# Reshaping a minibinder against an acylphosphatase

The binder covered a largely nonpolar helical surface on an acylphosphatase from an uncultured Agrobacterium sp., along with a neighbouring loop and a short stretch of strand. All structures and binding effects described here came from computation, not from bench measurements.

Target sequence: MIILGSLDTASFLPWINRHAAKLGLRQTIHHADQTRIDLILTGPLELIDAMEMGCSLGPISAWVDDIQRVEAVNESV

Starting binder, 93 residues: SLAKYMAQLAAIRKEYDAFRLKMQKTFDALVDEYAALRGKGSSIADVLRKLAKLGKYVLRELKKIVKKKKKVQKPFFKEAKKIYGVDYSKISQ

Co-folded model of the target and the binder:
Amino acid sequence: MIILGSLDTASFLPWINRHAAKLGLRQTIHHADQTRIDLILTGPLELIDAMEMGCSLGPISAWVDDIQRVEAVNESV
Amino acid sequence: SLAKYMAQLAAIRKEYDAFRLKMQKTFDALVDEYAALRGKGSSIADVLRKLAKLGKYVLRELKKIVKKKKKVQKPFFKEAKKIYGVDYSKISQ
């Protein structure tokens, strides 16, 4: 999952950790800067869908322009 | 025209923040309910259905607001690129 926008990583990264934990998702942040966060979520698809919607809202200090699901390389072949 | 651009963005940001604050309350309540039900081993089917319904609504409405921002930004960044020779359209990446 790729989050694009004008992001406040200082508030967004703790926000991601908190909500993923409450949803019972595993998360790994591969990259984070003021315009992009690369996030891997592992768990049930319904909870990943909920997490994507939650990231679209984000912490109030953020502005999210787009969220992209990264297609699994093995699945797209 | 910078002042017009900033006023348009401020109005869109106000709409965006108001919508997000409203939806964050509902989202956080459902997430907390899910965590509590999961911790007790209770059924989560109803809260998952509510999350899915909320998610469809939220993503649809946020897409509309982001489109409004792009409609304002594209003409402004086209003009700025023409004047200053810099592509500002990539700033959000």
């Amino acid at each position: 999952m790729i989050i694009l926008g004008s992001l406040d990583t200082a508030s967004f990264l703790p926000w991601i950790n908190r909500h993923a934990a409450k949803l019972g998702l595993r998360q790994t942040i591969h990259h984070a800067d003021q315009t992009r966060i690369d996030l891997i979520l592992t768990g049930p698809l319904e909870l990943i869908d909920a997490m994507e919607m939650g990231c679209s809202l984000g912490p109030i200090s953020a502005w999210v322009d787009d969220i992209q699901r990264v297609e699994a390389v093995n699945e797209s072949v | 025209s910078l002042a017009k651009y900033m006023a348009q963005l401020a109005a869109i940001r106000k709409e965006y923040d108001a919508f997000r604050l409203k939806m964050q309350k509902t989202f956080d309540a459902l997430v907390d309910e899910y965590a509590a039900l999961r911790g007790k081993g209770s059924s989560i089917a109803d809260v998952l259905r509510k999350l899915a319904k909320l998610g469809k609504y939220v993503l649809r409405e946020l897409k509309k607001i982001v489109k409004k921002k792009k409609k304002v930004q594209k003409p402004f960044f086209k003009e700025a690129k023409k004047i200053y020779g810099v592509d500002y359209s990539k700033i959000s990446q």

The binder's first helix ran from target W63, past the loop spanning G58 to A62, to target H19, K22 and L23. Its second helix lay across target L47, A50, M53 and S56 and reached the strand at D65. Each step applied one or more swaps to the running best.

## Step 1

The variant with I to K at position 12 was predicted to bind less avidly than the starting design. In the first helix, I12 had only grazed target W63, and lysine found no lasting partner. Binder Y16 lost its hydrogen bond to the target V64 backbone, suggesting an indirect cost.

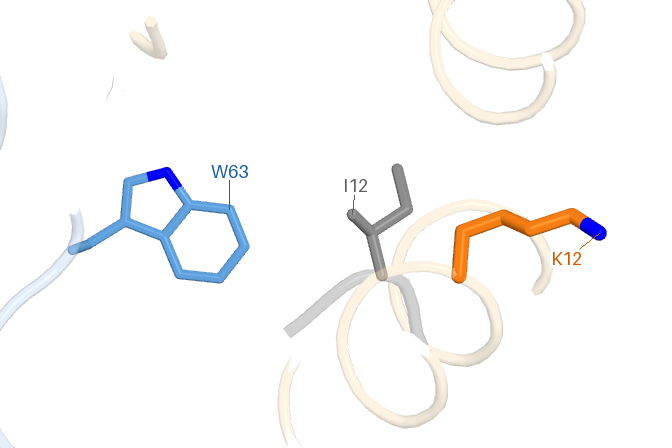
I to K at position 12 beside target W63, with the old side chain gray, the new one orange and the target blue. In every panel, a dashed line is a polar contact in that particular model; some don't hold up in repeat predictions, and the text doesn't count them.

## Step 2

With Q to N at position 93, the design was modelled as an about equally effective binder. Neither amide at this terminal loop position kept contact with the target, and the swap was not retained.

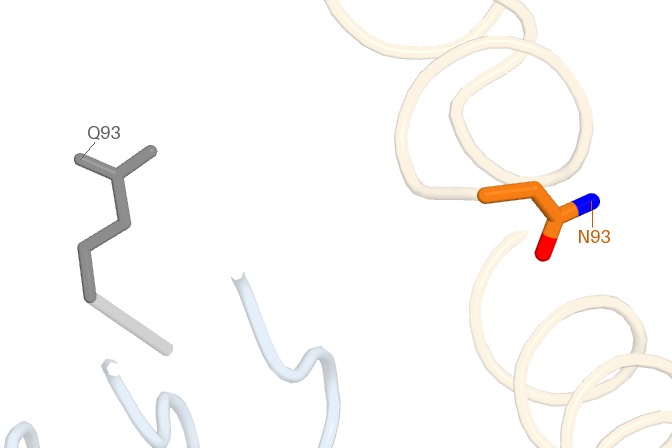
Q to N at position 93, with the old binder overlaid on the new pose and no target residue near enough to draw.

## Step 3

R to E at position 20 brought a large loss in predicted affinity. From the first helix, arginine had hydrogen-bonded to the backbone of target L57, P59, I60 and A62. Glutamate merely brushed L57 and G58, probably because a shorter, negative side chain cannot donate hydrogen bonds to backbone carbonyls.

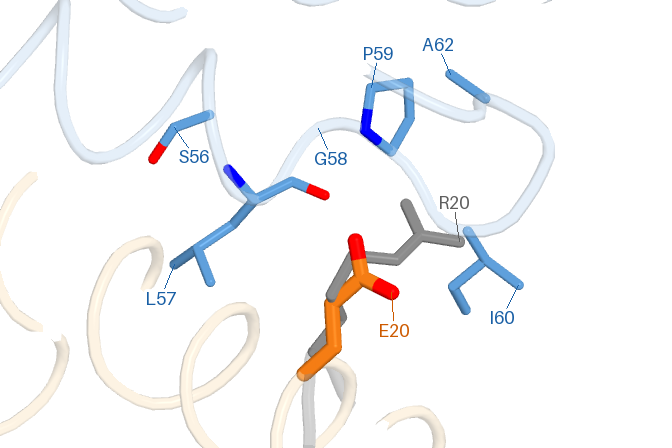
R to E at position 20, with target L57, P59, I60 and A62.

## Step 4

Swapping V to Y at position 31 strongly disfavored predicted binding. Valine had rested against target K22 and L23, whereas the variant could not be placed reliably. The ring may have been too bulky for this first-helix site.

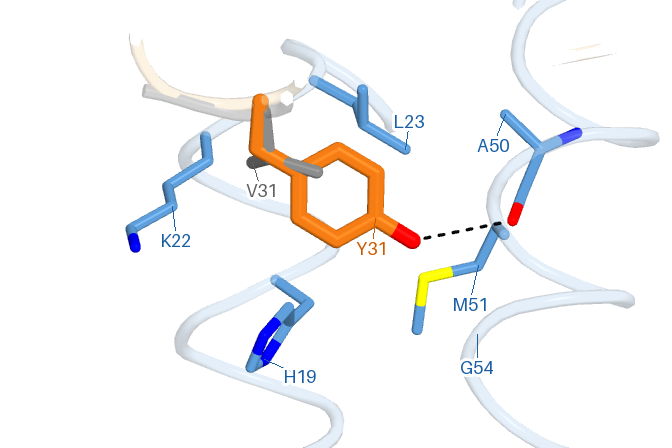
V to Y at position 31, near target H19, K22 and L23.

## Step 5

Following R to E at position 13, L to S at position 21 and A to F at position 35, the target was expected to be bound far worse. The original first-helix residues had touched target W63, I60 and K22, respectively. No dependable arrangement emerged, and no single swap could be blamed.

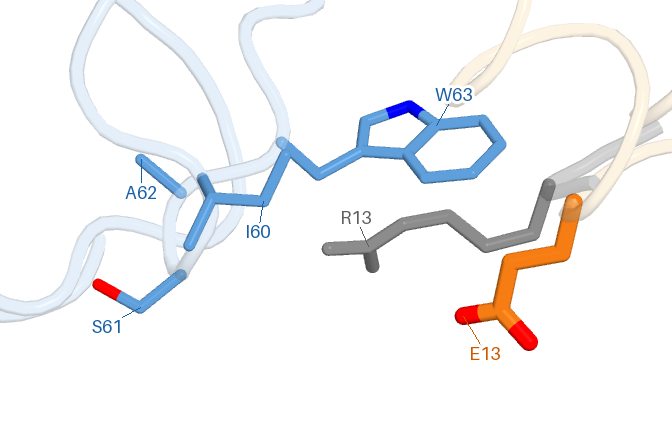
R to E at position 13, with target I60, S61, A62 and W63.

## Step 6

The variant combining M to Q at position 23, R to K at position 38 and K to R at position 69 was predicted to bind more avidly, and became the running best. Binder Q23 still lay against target L57, K38 had no persistent contact, and R69 preserved the packing with target W63 and salt bridge to D65.

Elsewhere, binder R13 gained hydrogen bonds to the backbone of target S61 and A62, and binder V66 reached W63. These additions may explain the gain, but the credit could not be divided among the swaps.

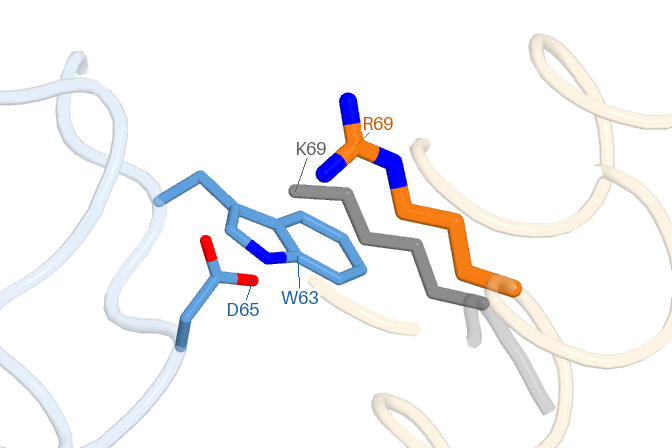
K to R at position 69, beside target W63 and D65.

## Step 7

D to N at position 28 gave a stronger predicted binder and was carried forward. Both side chains hydrogen-bonded to target H19, so that bond needed no negative charge. Binder Q24 took over from F27 against target W15, and binder V31 gained contact with H19. A neutral amide perhaps suited these aromatic surroundings better.

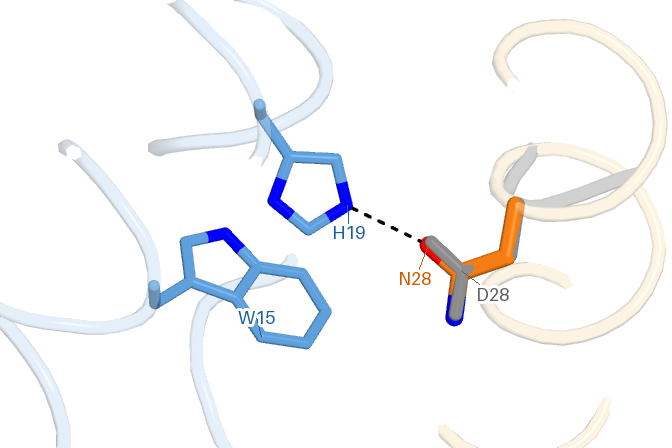
D to N at position 28, with target W15 and H19.

## Step 8

D to E at position 17 led to a steep fall in predicted affinity. Aspartate had sat against target I60, which glutamate hardly touched, and binder R13 lost hydrogen bonds to the backbone of target I60 and A62. With charge unchanged, the extra length plausibly disturbed the fit at the loop.

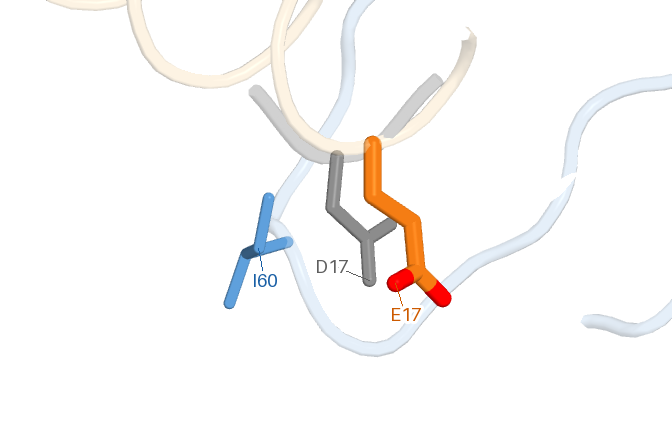
D to E at position 17, beside target I60.

## Step 9

Within the first helix, F to L at position 27 disfavored modelled binding. Leucine kept the contacts with target H19, M53 and L57 but missed G54. Glycine leaves room on a helix surface, which the broad phenyl ring probably filled better.

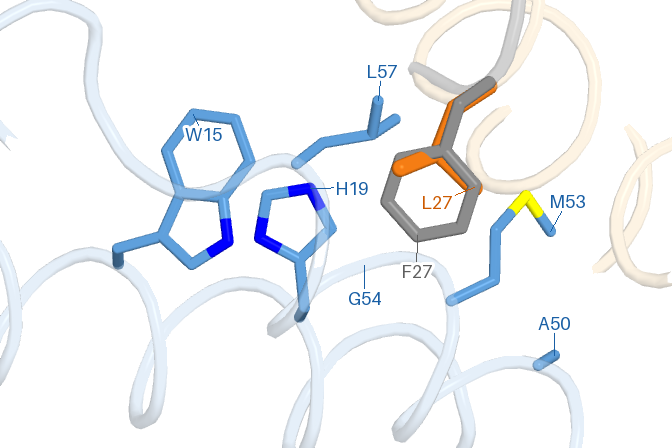
F to L at position 27, among target H19, M53, G54 and L57.

## Step 10

After Q to H at position 24, the target was predicted to be bound better, making this the running best. Histidine retained glutamine's contacts with target W15 and L57 and its hydrogen bond to the G58 backbone, while adding P59 and I60. The flat ring apparently supplied more packing surface without sacrificing the polar bond.

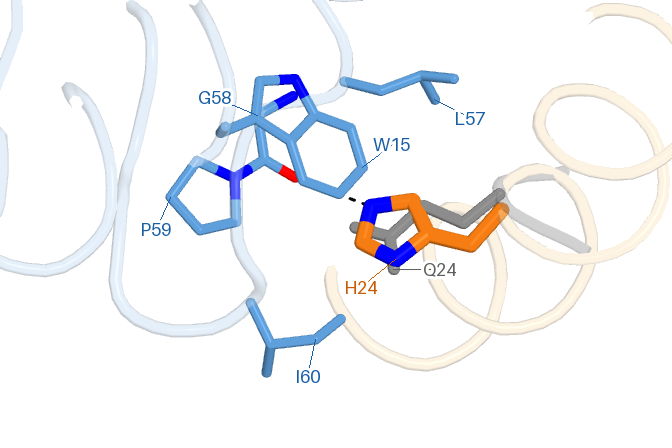
Q to H at position 24, with target W15 and L57 through I60.

## Step 11

The variant with R to A at position 69 was expected to bind about as well as the running best, and was not kept. Alanine still touched target W63 but gave up the salt bridge to D65, which therefore seemed to contribute little.

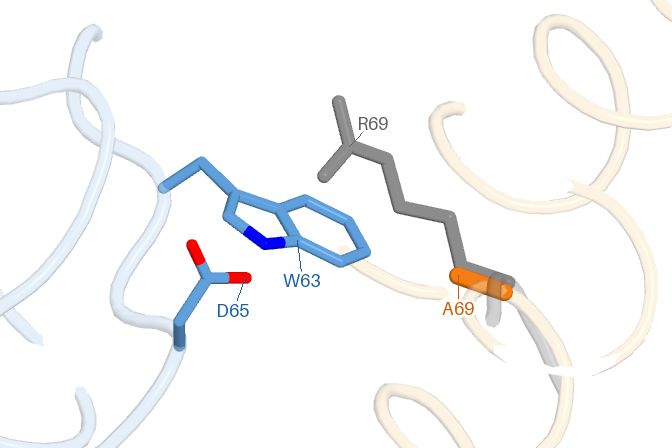
R to A at position 69, near target W63 and D65.

## Step 12

Together, L to F at position 48, L to E at position 51 and L to F at position 62 made a much weaker predicted binder. These second-helix leucines had respectively skimmed target E46 and L47, met A50, and covered S56 and L57. The new complex was too uncertain to interpret, leaving both added bulk and buried charge as possible causes.

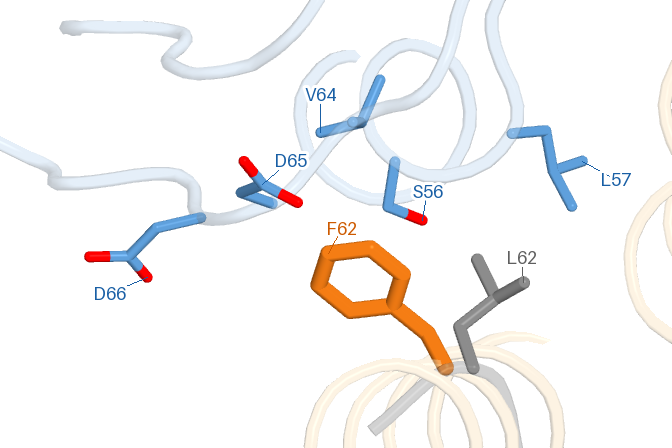
L to F at position 62, with target S56, L57, V64 and D65.

## Step 13

H to Q at position 24, N to I at position 28 and R to K at position 69 lowered predicted affinity. Binder Q24 lacked histidine's packing against target L57, P59 and I60, while I28 traded the hydrogen bond to target H19 for contact with W15. Lysine kept arginine's partners, so the other two swaps were the likelier causes.

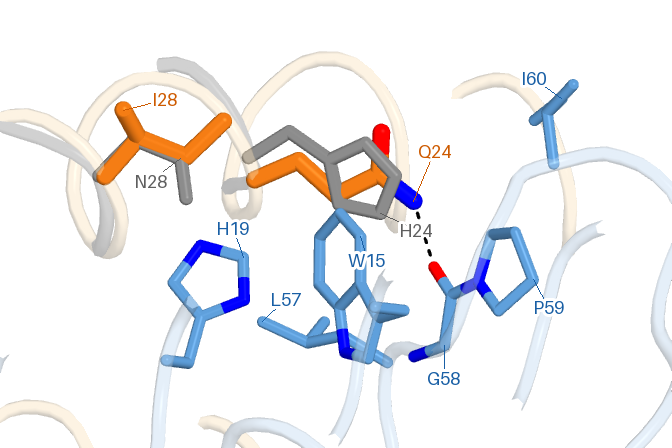
H to Q at position 24 and N to I at position 28, with target W15, H19 and L57 through I60.

## Step 14

Combining F to L at position 27, V to I at position 31 and L to S at position 59 heavily disfavored computed binding. Binder L27 only grazed target M53, G54 and L57, I31 lacked valine's contact with target H19, and S59 lost leucine's faint touch around target M53. The drop exceeded that for L27 alone in step 9, hinting at a cost from the other swaps, although the running best had since changed.

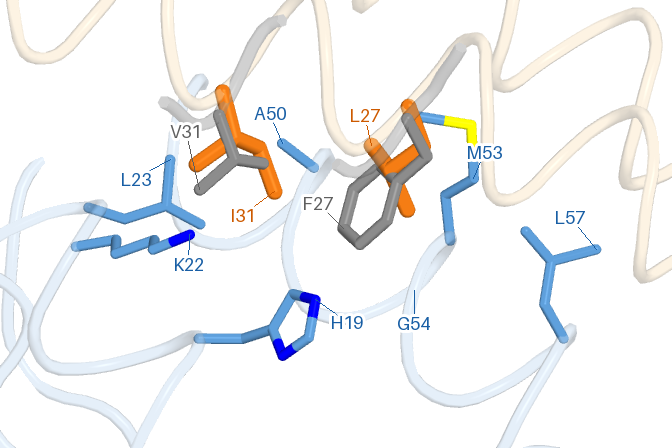
F to L at position 27 and V to I at position 31, with target H19, K22, L23, M53, G54 and L57.

## Step 15

Following L to N at position 62, the target was predicted to be bound far worse. Asparagine gained a hydrogen bond to target S56 but surrendered leucine's packing against S56 and L57, and binder H24 lost its hold on target L57 and P59. The polar bond seemed a poor substitute for nonpolar coverage.

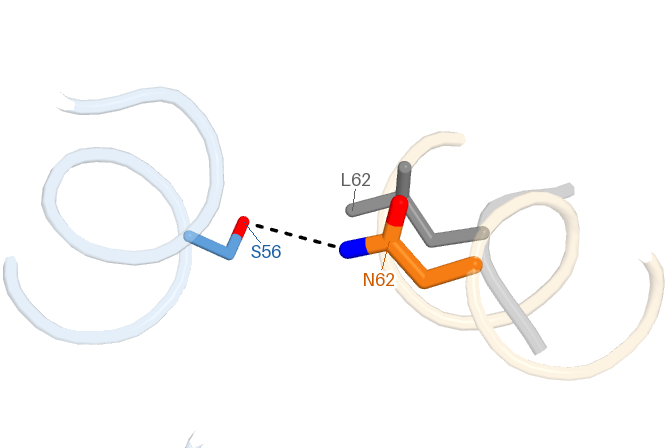
L to N at position 62 beside target S56, with the old binder overlaid on the new pose.

## Step 16

R to E at position 20, tried on the updated running best, gave a variant expected to bind far less avidly. Glutamate leaned on target L57 but made none of arginine's backbone hydrogen bonds. Binder R13 and Y16 also lost their bonds to target A62 and V64, respectively, suggesting that R20 helped seat its neighbours.

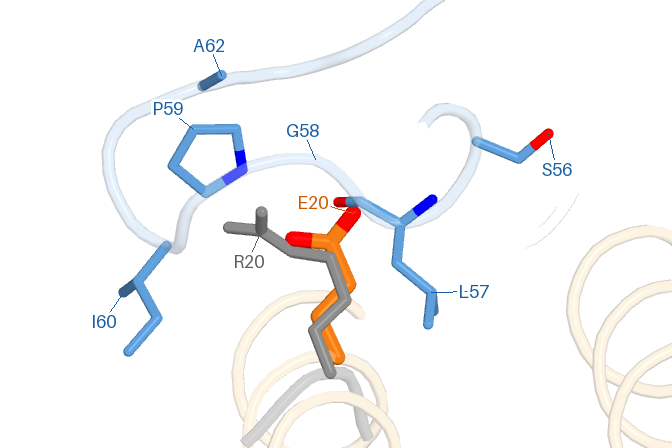
R to E at position 20, with target S56 through I60 and A62.

## Step 17

R to W at position 69 yielded a comparable predicted binder, so arginine stayed. Tryptophan lay against target W63 without bridging to D65. As with alanine, neither charge nor size appeared to matter much here.

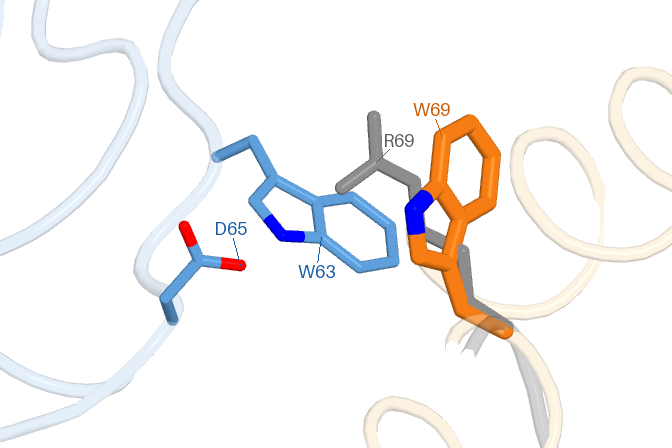
R to W at position 69, beside target W63 and D65.

## Step 18

L to F at position 51 reduced predicted affinity and was dropped. The ring kept leucine's contact with target A50 and added L23, but binder H24 parted from target P59, and binder A35 from target K22. The extra bulk may have nudged the first helix out of place.

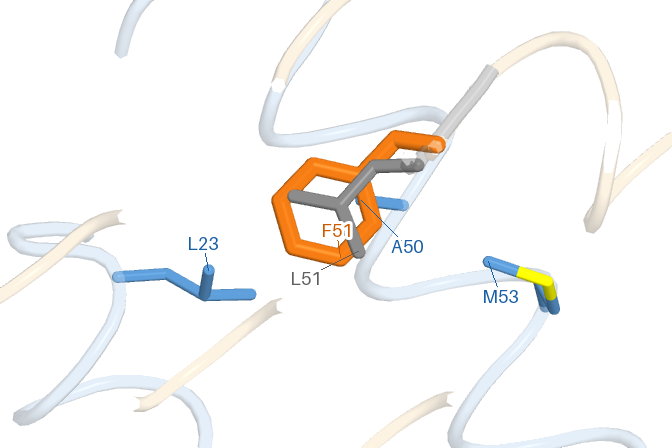
L to F at position 51, with target L23, A50 and M53.

## The overall best and what the predictions favored

The best design came from step 10 and was predicted to bind far better than the start, with a confidently modelled interface. It carried M to Q at position 23, Q to H at position 24, D to N at position 28, R to K at position 38 and K to R at position 69.

Final binder: SLAKYMAQLAAIRKEYDAFRLKQHKTFNALVDEYAALKGKGSSIADVLRKLAKLGKYVLRELKKIVKKRKKVQKPFFKEAKKIYGVDYSKISQ

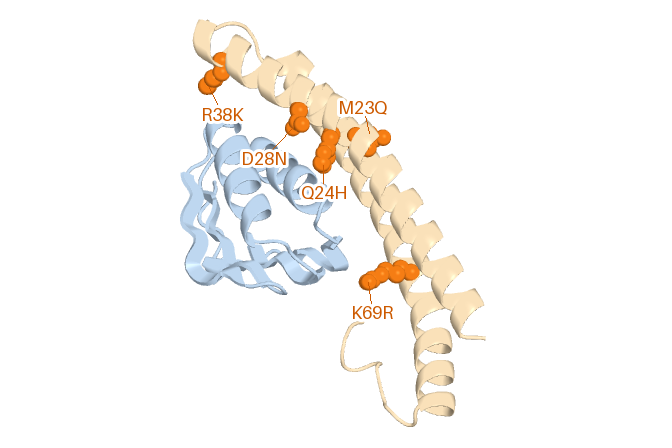
The final complex, with the target pale blue, the binder pale orange and side chains that differ from the start as orange spheres.

At the target's loop, the predictions favored hydrogen-bond donors facing the backbone: arginine at binder position 20, and histidine at 24, which also supplied packing. Binder R13 and Y16 extended this bonding toward the strand, though neither was swapped alone. Beside target H19, neutral asparagine was preferred to aspartate at position 28.

Over the target's helices, they favored well-fitted nonpolar side chains on the binder: phenylalanine at 27, compact valine at 31, and leucine at 51 and 62. Position 69 tolerated very different residues, and 93 accepted a conservative swap. The changes to avoid, by these predictions, were glutamate at 17 or 20, lysine at 12, a smaller side chain at 27, aromatic bulk at 31 or 51, and a polar replacement at 62.